Researcher: The target is the bacterial bifunctional enzyme LpxC/FabZ, and the binder is a 75-residue minibinder.

Target sequence: MQLDFEQIKELIPQRFPFIMIDKVLEVEPGKEVTAVKNVSGNETFFLGHFPEKAIMPGALIIEAMAQTAIILFATAKETKKDDKKQIYYFGSVKARFFHPVVPGDQLKIKAVNVKSLPNGAFVSAEAFVDDKKVAEAELIFSVRNE

Starting binder: GIEVKTEDIEGGVIVVIKEDDEILLEAFIRKIPELFLLLLAFSFYAEVELEIEYKGDKIEVKLKVRDVELKFTFN

This is the structural model for those sequences.
């Protein structure tokens, strides 16, 4: 199942300039998601990072992985339509960064639900540019139903 | 050898790690209190390991490059 940007906006709460995911290439609800972030030279986060050399901040790579994980959860959830939103927050992040991400790169992010918890989840994520792993993370989320 | 410099700033820290005058990591780490977020801006030229633990109203960060490990706590 593929998702375009308008469909992604229905699944995650982030908006400009924090919405990172442009497209979902494949989703297996509750199990795994493959998503895409195109890194443009016109991104707002390059204004301060860094004037002499544009490098995507590690925190925003982690944010892109988190949004991919939220899509994973949102597609699996069967809920009554009542306009309530779930709030996702980090318990912990463990990440490794292997290569810088620069303007012109396309991040391909794979997120896998490793273990579901009553009020959270453990997600493993990997990010690639041209089939080269640039980052990986283990994300522990807590989810609050509102 | 490996040289580590840190500089405290308002709500954060600047870190520079070098090996034989070559930069391995330049990092700017700052808490954004209103969002309970950690801004992590870094340039790196070696593999970086990062651990973030959210403990109540504190954020703990461990940062490792080569055999150098640094720990920071942000309120």
């Amino acid at each position: 199942m593929q998702l375009d940007f308008e469909q992604i906006k229905e699944l995650i709460p982030q908006r400009f300039p924090f919405i990172m995911i442009d497209k979902v290439l494949e989703v297996e609800p509750g199990k795994e998601v493959t998503a895409v972030k195109n890194v443009s030279g016109n991104e707002t986060f390059f204004l301060g990072h860094f004037p002499e050399k544009a490098i995507m901040p590690g925190a925003l790579i982690i944010e892109a992985m988190a949004q991919t994980a939220i899509i994973l959860f949102a597609t699996a959830k069967e809920t009554k339509k009542d306009d309530k939103k779930q709030i996702y927050y980090f318990g912990s992040v463990k990440a490794r960064f292997f290569h810088p991400v620069v303007p012109g790169d396309q991040l391909k992010i794979k997120a896998v639900n490793v273990k579901s918890l009553p009020n959270g989840a453990f997600v493993s994520a990997e990010a690639f540019v041209d089939d080269k792993k640039v980052a990986e993370a283990e994300l522990i989320f807590s989810v609050r139903n509102e | 050898g490996i040289e580590v410099k840190t500089e405290d700033i308002e709500g954060g820290v600047i870190v520079v790690i070098k090996e034989d005058d070559e930069i391995l990591l330049e990092a700017f780490i700052r808490k954004i209190p209103e969002l309970f977020l950690l801004l992590l801006a870094f340039s790196f030229y070696a593999e970086v390991e990062l651990e973030i633990e959210y403990k109540g109203d504190k954020i703990e960060v461990k940062l490792k490059v080569r055999d150098v490990e640094l720990k920071f706590t942000f309120n």

Where does it sit?

Modeller: One binder strand pairs with the target strand running from Phe90 to Phe97, while its neighbour lies against target His49, Gly58 and Ala59. All structures and binding outcomes here are computational estimates, and none has been measured. Each candidate is made from, and compared with, the best design so far, called the reference.

Researcher: What do E26R, V48G and L50I do together? Binder Glu26 has no steady contact, Val48 makes a backbone hydrogen bond with target Phe97, and binder Leu50 makes one with target Ala95 while touching Phe97.

Modeller: Predicted affinity rises, and this becomes the reference. Arg26 meets target Phe50 and forms a salt bridge with target Glu52. Both backbone bonds persist, and Ile50 leans on target Ala95. The pose shifts, giving binder Phe42 a backbone bond with target Gly58 and contacts with target Ala59 and Ile62. Glycine may allow closer seating, but the three effects are mixed.

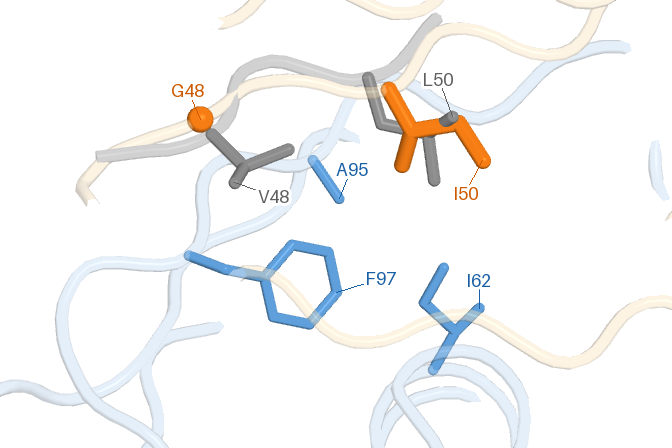
L50I and V48G near target Ile62, Ala95 and Phe97, with old side chains gray, new ones orange and target residues blue. In every panel, a dashed line is a polar contact in that particular model; the description keeps to bonds found in a majority of the models.

Researcher: And F44A? Binder Phe44 rests against target Phe97.

Modeller: Predicted affinity falls. No reliable pose emerges, but losing contact between the aromatic rings is a plausible cause.

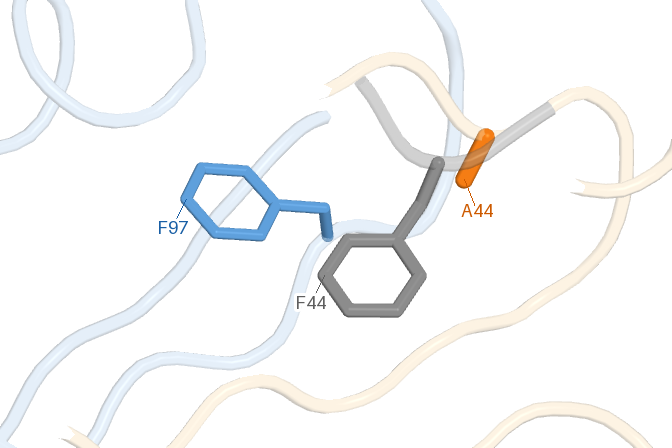
F44A beside target Phe97.

Researcher: What about R26S with S43D? Both old residues touch target Phe50, and the arginine pairs with target Glu52.

Modeller: The pair lowers predicted affinity. Ser26 loses the salt bridge and only grazes the ring, while Asp43 hydrogen-bonds to target His49 and touches target Ile55. The losses may outweigh those gains.

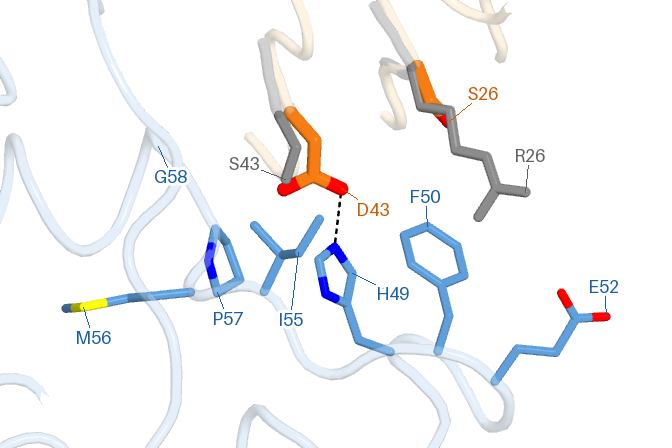
S43D and R26S near target His49, Phe50, Glu52 and Ile55.

Researcher: Binder Glu53 just brushes target Gly91 and Ser92. What does E53K do?

Modeller: Predicted affinity holds about level, and the reference stays. Lysine makes equally faint contact, so charge seems unimportant here.

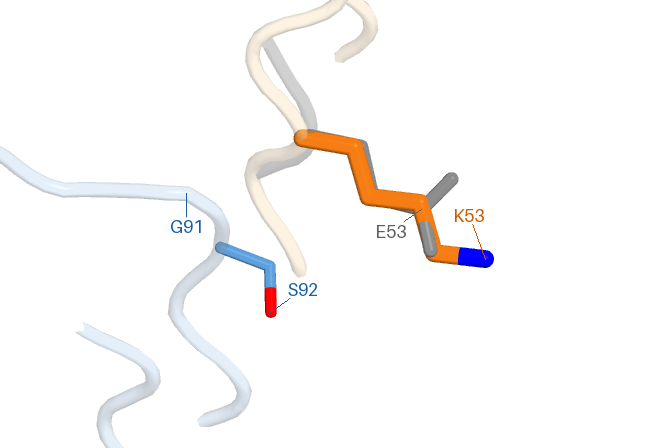
E53K beside target Gly91 and Ser92.

Researcher: Take F42L, G48L and I50M. Binder Phe42 sits among target Gly58, Ala59, Ile62 and Phe97, and the other two pair with the target strand.

Modeller: Predicted affinity falls sharply, with no dependable pose. Removing the ring and adding bulk at position 48 could each spoil the fit.

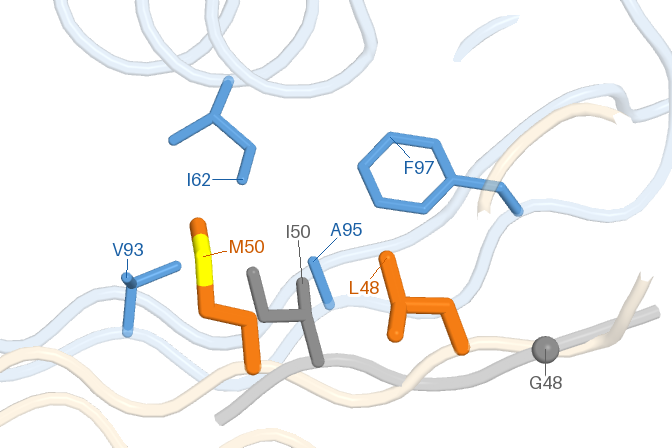
I50M and G48L near target Ile62, Val93, Ala95 and Phe97.

Researcher: And E51I, where the binder's glutamate lies against target Lys94?

Modeller: Predicted affinity is essentially unchanged, so glutamate stays. Isoleucine touches the same lysine, suggesting that this contact needs no negative charge.

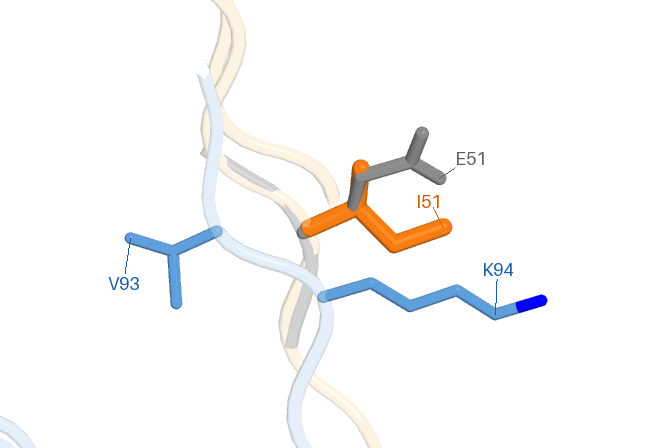
E51I beside target Val93 and Lys94.

Researcher: How about S43K with E51Y? The old residues touch target Phe50 and Lys94, respectively.

Modeller: There is a large fall in predicted affinity. Without a trustworthy pose, the contacts cannot explain it or single out either substitution.

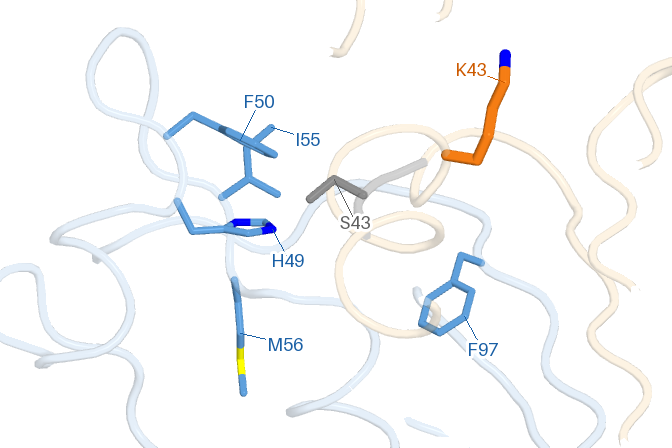
S43K laid onto the reference pose, near target His49, Phe50 and Ile55.

Researcher: What does G48V do alone? Binder Gly48 bonds to the backbone of target Phe97.

Modeller: Predicted affinity falls. That bond survives, but the pose shifts, and binder Phe42 loses its bond to target Gly58 and its contact with target Ile62. This supports the idea that glycine, lacking a side chain, lets the neighbouring strand settle in.

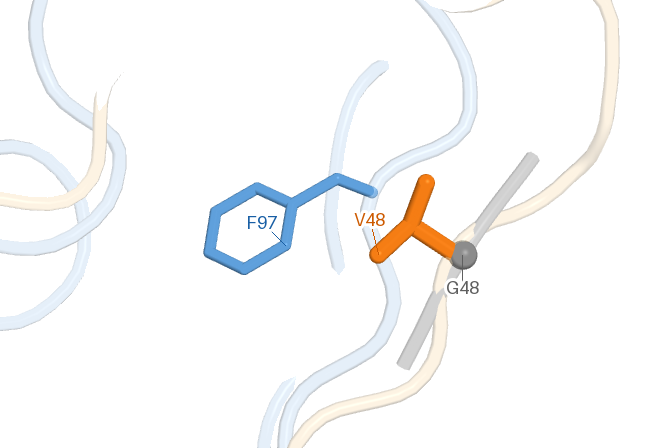
G48V beside target Phe97.

Researcher: Binder Glu47 forms a salt bridge with target Arg96 and touches target Phe98. What about E47D?

Modeller: Predicted affinity falls. Aspartate keeps the ring contact but loses the bridge. One carbon shorter, it may leave its charge unpaired beside a nonpolar surface.

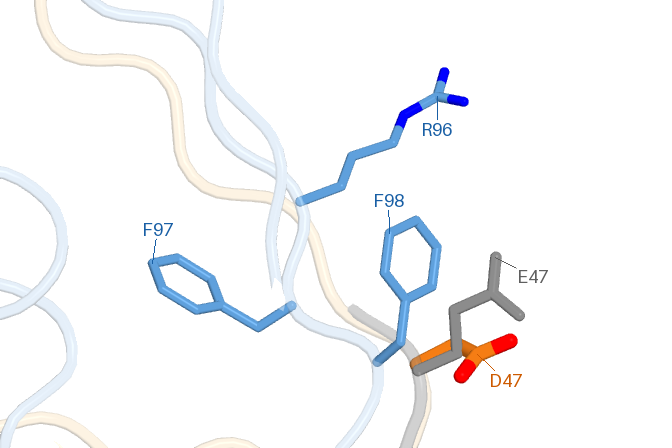
E47D near target Arg96, Phe97 and Phe98.

Researcher: And A41D? Binder Ala41 has no steady partner in the reference.

Modeller: Predicted affinity rises, and the substitution is carried forward. Asp41 hydrogen-bonds to target His49, which probably accounts for the gain, since a carboxylate is a good acceptor.

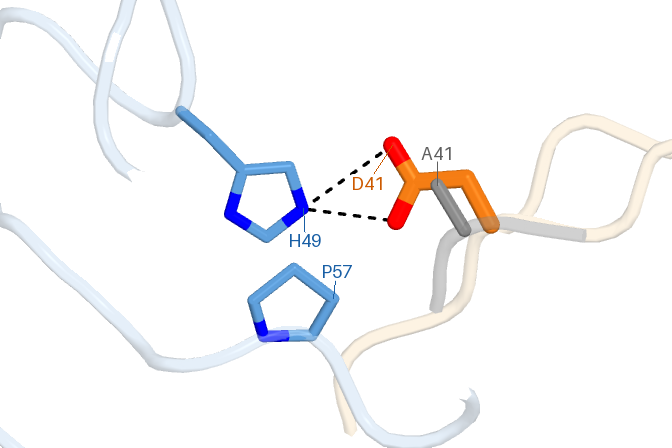
A41D near target His49 and Pro57.

Researcher: What about E47P with E53L? The first glutamate contacts target Arg96 and Phe98, and the second skims target Gly91 and Ser92.

Modeller: This candidate raises predicted affinity and becomes the reference. Leu53 rests on target Ser92, yet Pro47 loses the salt bridge and only grazes target Phe97 and Phe98, and binder Glu51 loosens from target Lys94. The bridge is evidently dispensable. Proline may stiffen the loop without stranding a charge, or leucine may supply the gain.

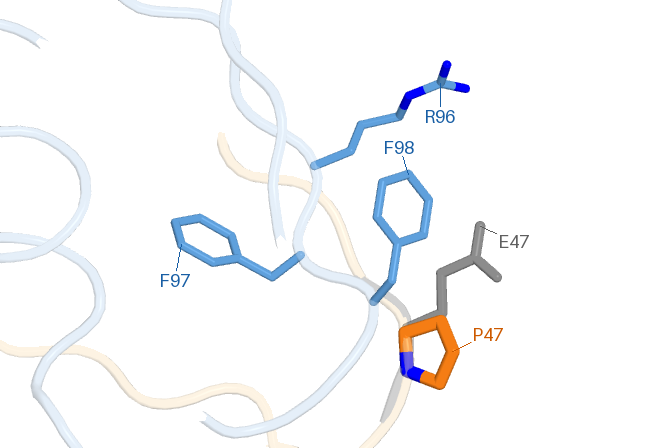
E47P near target Arg96, Phe97 and Phe98.

Researcher: And F42M with S43Q? Binder Phe42 still reaches target Gly58, Ala59, Ile62 and Phe97, and binder Ser43 now touches target Ile55.

Modeller: Predicted affinity falls steeply. Gln43 adds a hydrogen bond to target His49, but Met42 misses target Ala59 and Ile62, and binder Glu49 loses a salt bridge with target Lys94. Flexible methionine may fill the space less well than a ring.

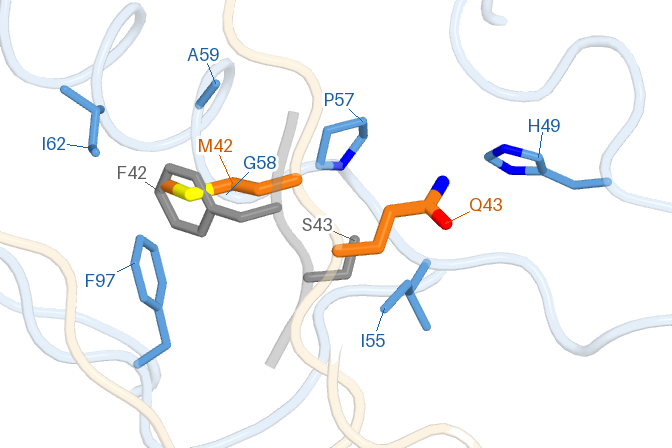
F42M and S43Q near target His49, Ile55, Ala59, Ile62 and Phe97.

Researcher: Consider Y45V and A46I in the binder's loop. The tyrosine lies on target Ile55, and the alanine grazes target Phe97.

Modeller: They bring a large fall in predicted affinity. Neither new residue makes steady contact, and binder Phe42 loses target Ile62. Valine probably lacks tyrosine's reach, and two beta-branched residues may distort the turn.

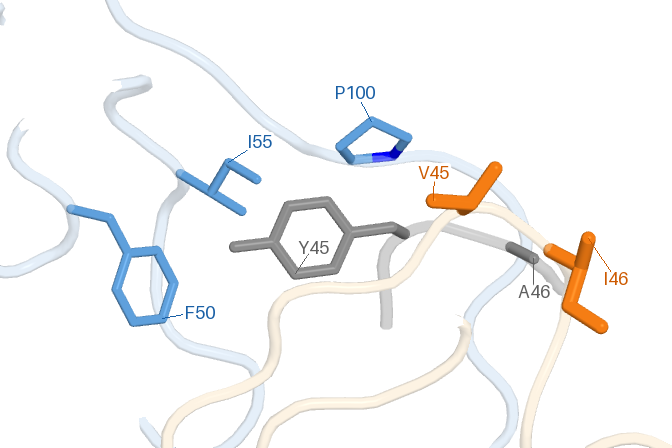
Y45V and A46I near target Phe50, Ile55 and Pro100.

Researcher: What of D41Q, I50F and L53Q? The old residues engage target His49, the Ala95 backbone and Ser92, respectively.

Modeller: Predicted affinity falls a long way. Those contacts persist, but the new phenylalanine touches target Ile62 while binder Phe42 no longer does, suggesting competition for space. Binder Glu49 also loses its salt bridge, and no single cause is isolated.

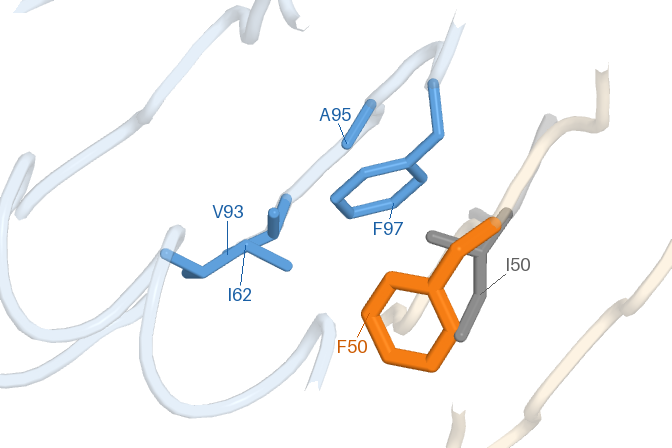
I50F near target Ile62, Val93, Ala95 and Phe97.

Researcher: And D8K? Binder Asp8 has no steady target contact.

Modeller: Predicted affinity hardly moves, and the reference stands. Lysine finds no partner either, as expected this far from the interface.

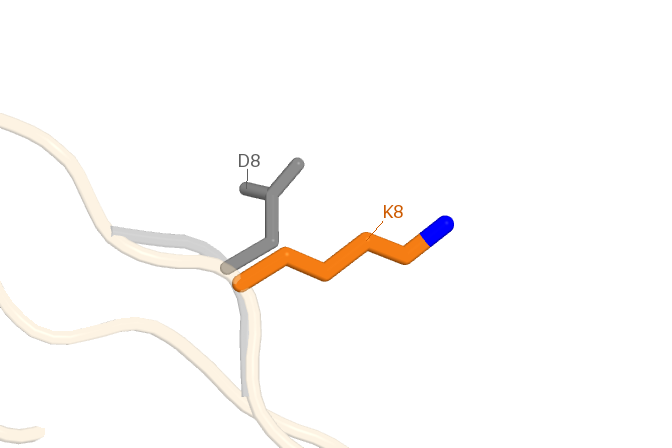
D8K, with no target residue close enough to draw.

Researcher: What about I50W alone? Binder Ile50 bonds to the backbone of target Ala95.

Modeller: Predicted affinity falls sharply. Tryptophan keeps the bond and touches target Phe97, while binder Ser43 gains target Phe50. These contacts do not explain the fall, though the ring may be too bulky to sit comfortably.

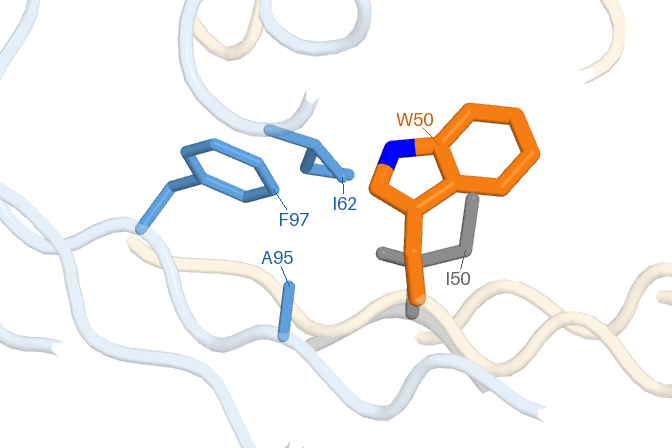
I50W near target Ile62, Ala95 and Phe97.

Researcher: Take A46E, E49M and E51K. Binder Glu49 pairs with target Lys94 and touches target Arg96. The alanine grazes target Phe97, and binder Glu51 skims target Val93 and Lys94.

Modeller: The fall in predicted affinity is large. Met49 keeps the arginine contact but loses the bridge, and the other two remain marginal. Removing acids and adding lysine opposite two basic residues is probably unfavourable.

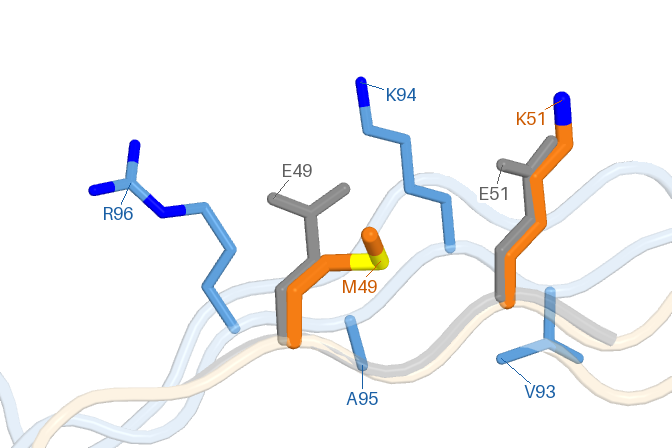
E49M and E51K facing target Lys94 and Arg96.

Researcher: And L40V, D41Y and E49K? The leucine brushes target Ala59, the aspartate bonds to target His49, and the glutamate contacts target Lys94 and Arg96.

Modeller: Predicted affinity falls heavily, and the pose is uncertain. Charge repulsion at binder position 49 and loss of the aspartate are both possible causes.

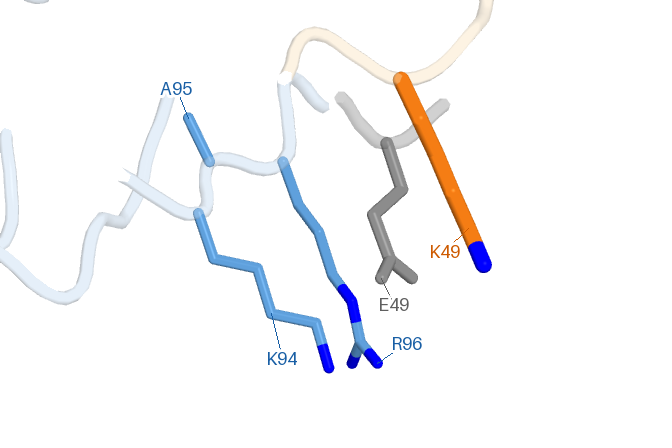
E49K near target Lys94, Ala95 and Arg96.

Researcher: What do I32D and S43V do? Binder Ile32 has no steady partner, and Ser43 touches target Ile55.

Modeller: Predicted affinity rises, and both are kept. Val43 touches target Phe50 and Ile55, while Asp32 makes no steady contact. Binder Leu40 and Glu51 settle against target Ala59 and Lys94, respectively, though binder Glu49 loses its bridge. Valine's fit to a hydrophobic patch is the likelier cause, but it is not tested alone.

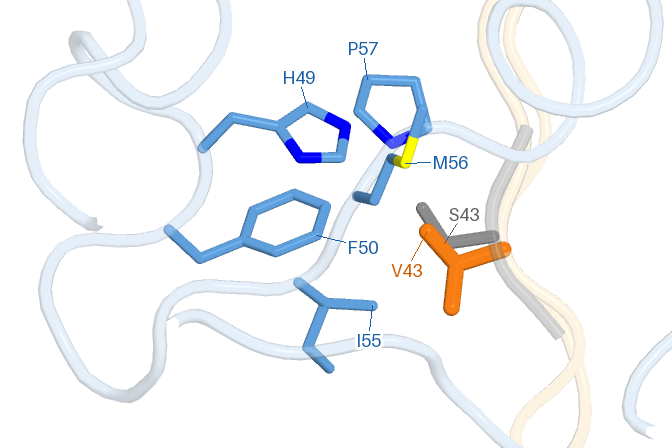
S43V near target His49, Phe50 and Ile55.

Researcher: Which design is best overall?

Modeller: That candidate, with predicted affinity far above the start and a confidently modelled interface. It carries E26R, I32D, A41D, S43V, E47P, V48G, L50I and E53L.

Final binder: GIEVKTEDIEGGVIVVIKEDDEILLRAFIRKDPELFLLLLDFVFYAPGEIEILYKGDKIEVKLKVRDVELKFTFN

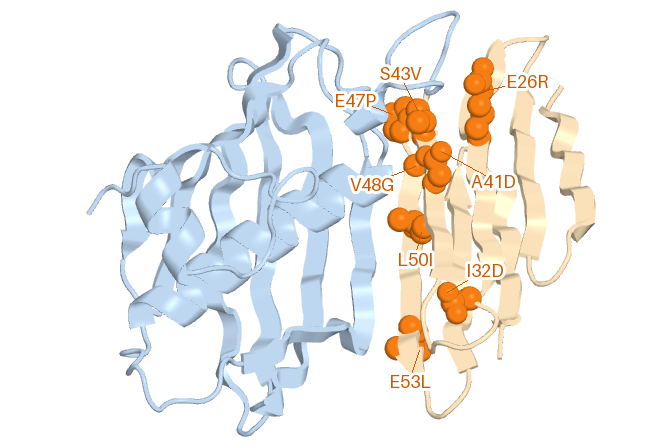
The final complex, with the target pale blue, the binder pale orange and side chains that differ from the start as orange spheres.

Researcher: What does this target want from a binder?

Modeller: The predictions favor backbone pairing of binder positions 48, 50, 52 and 54 with target Phe97, Ala95, Val93 and Gly91, using glycine at 48 and a moderate aliphatic side chain at 50. Binder aromatics supply much of the packing: Phe42 against target Ala59, Ile62 and Phe97, binder Phe44 against target Phe97, and binder Tyr45 against target Ile55.

Binder Asp41 suits target His49. With less certainty, because they change alongside other residues, binder Val43 and Arg26 suit the loop around target Phe50, and binder Glu49 suits the basic patch of target Lys94 and Arg96. Binder positions 8, 51 and 53 tolerate the single substitutions tried.

In the binder, the predictions argue against removing those aromatic rings, adding bulk at 48, or placing a ring at 50 or aspartate at 47. More tentatively, they disfavor long or charged side chains at 43 and losing the acid at 49.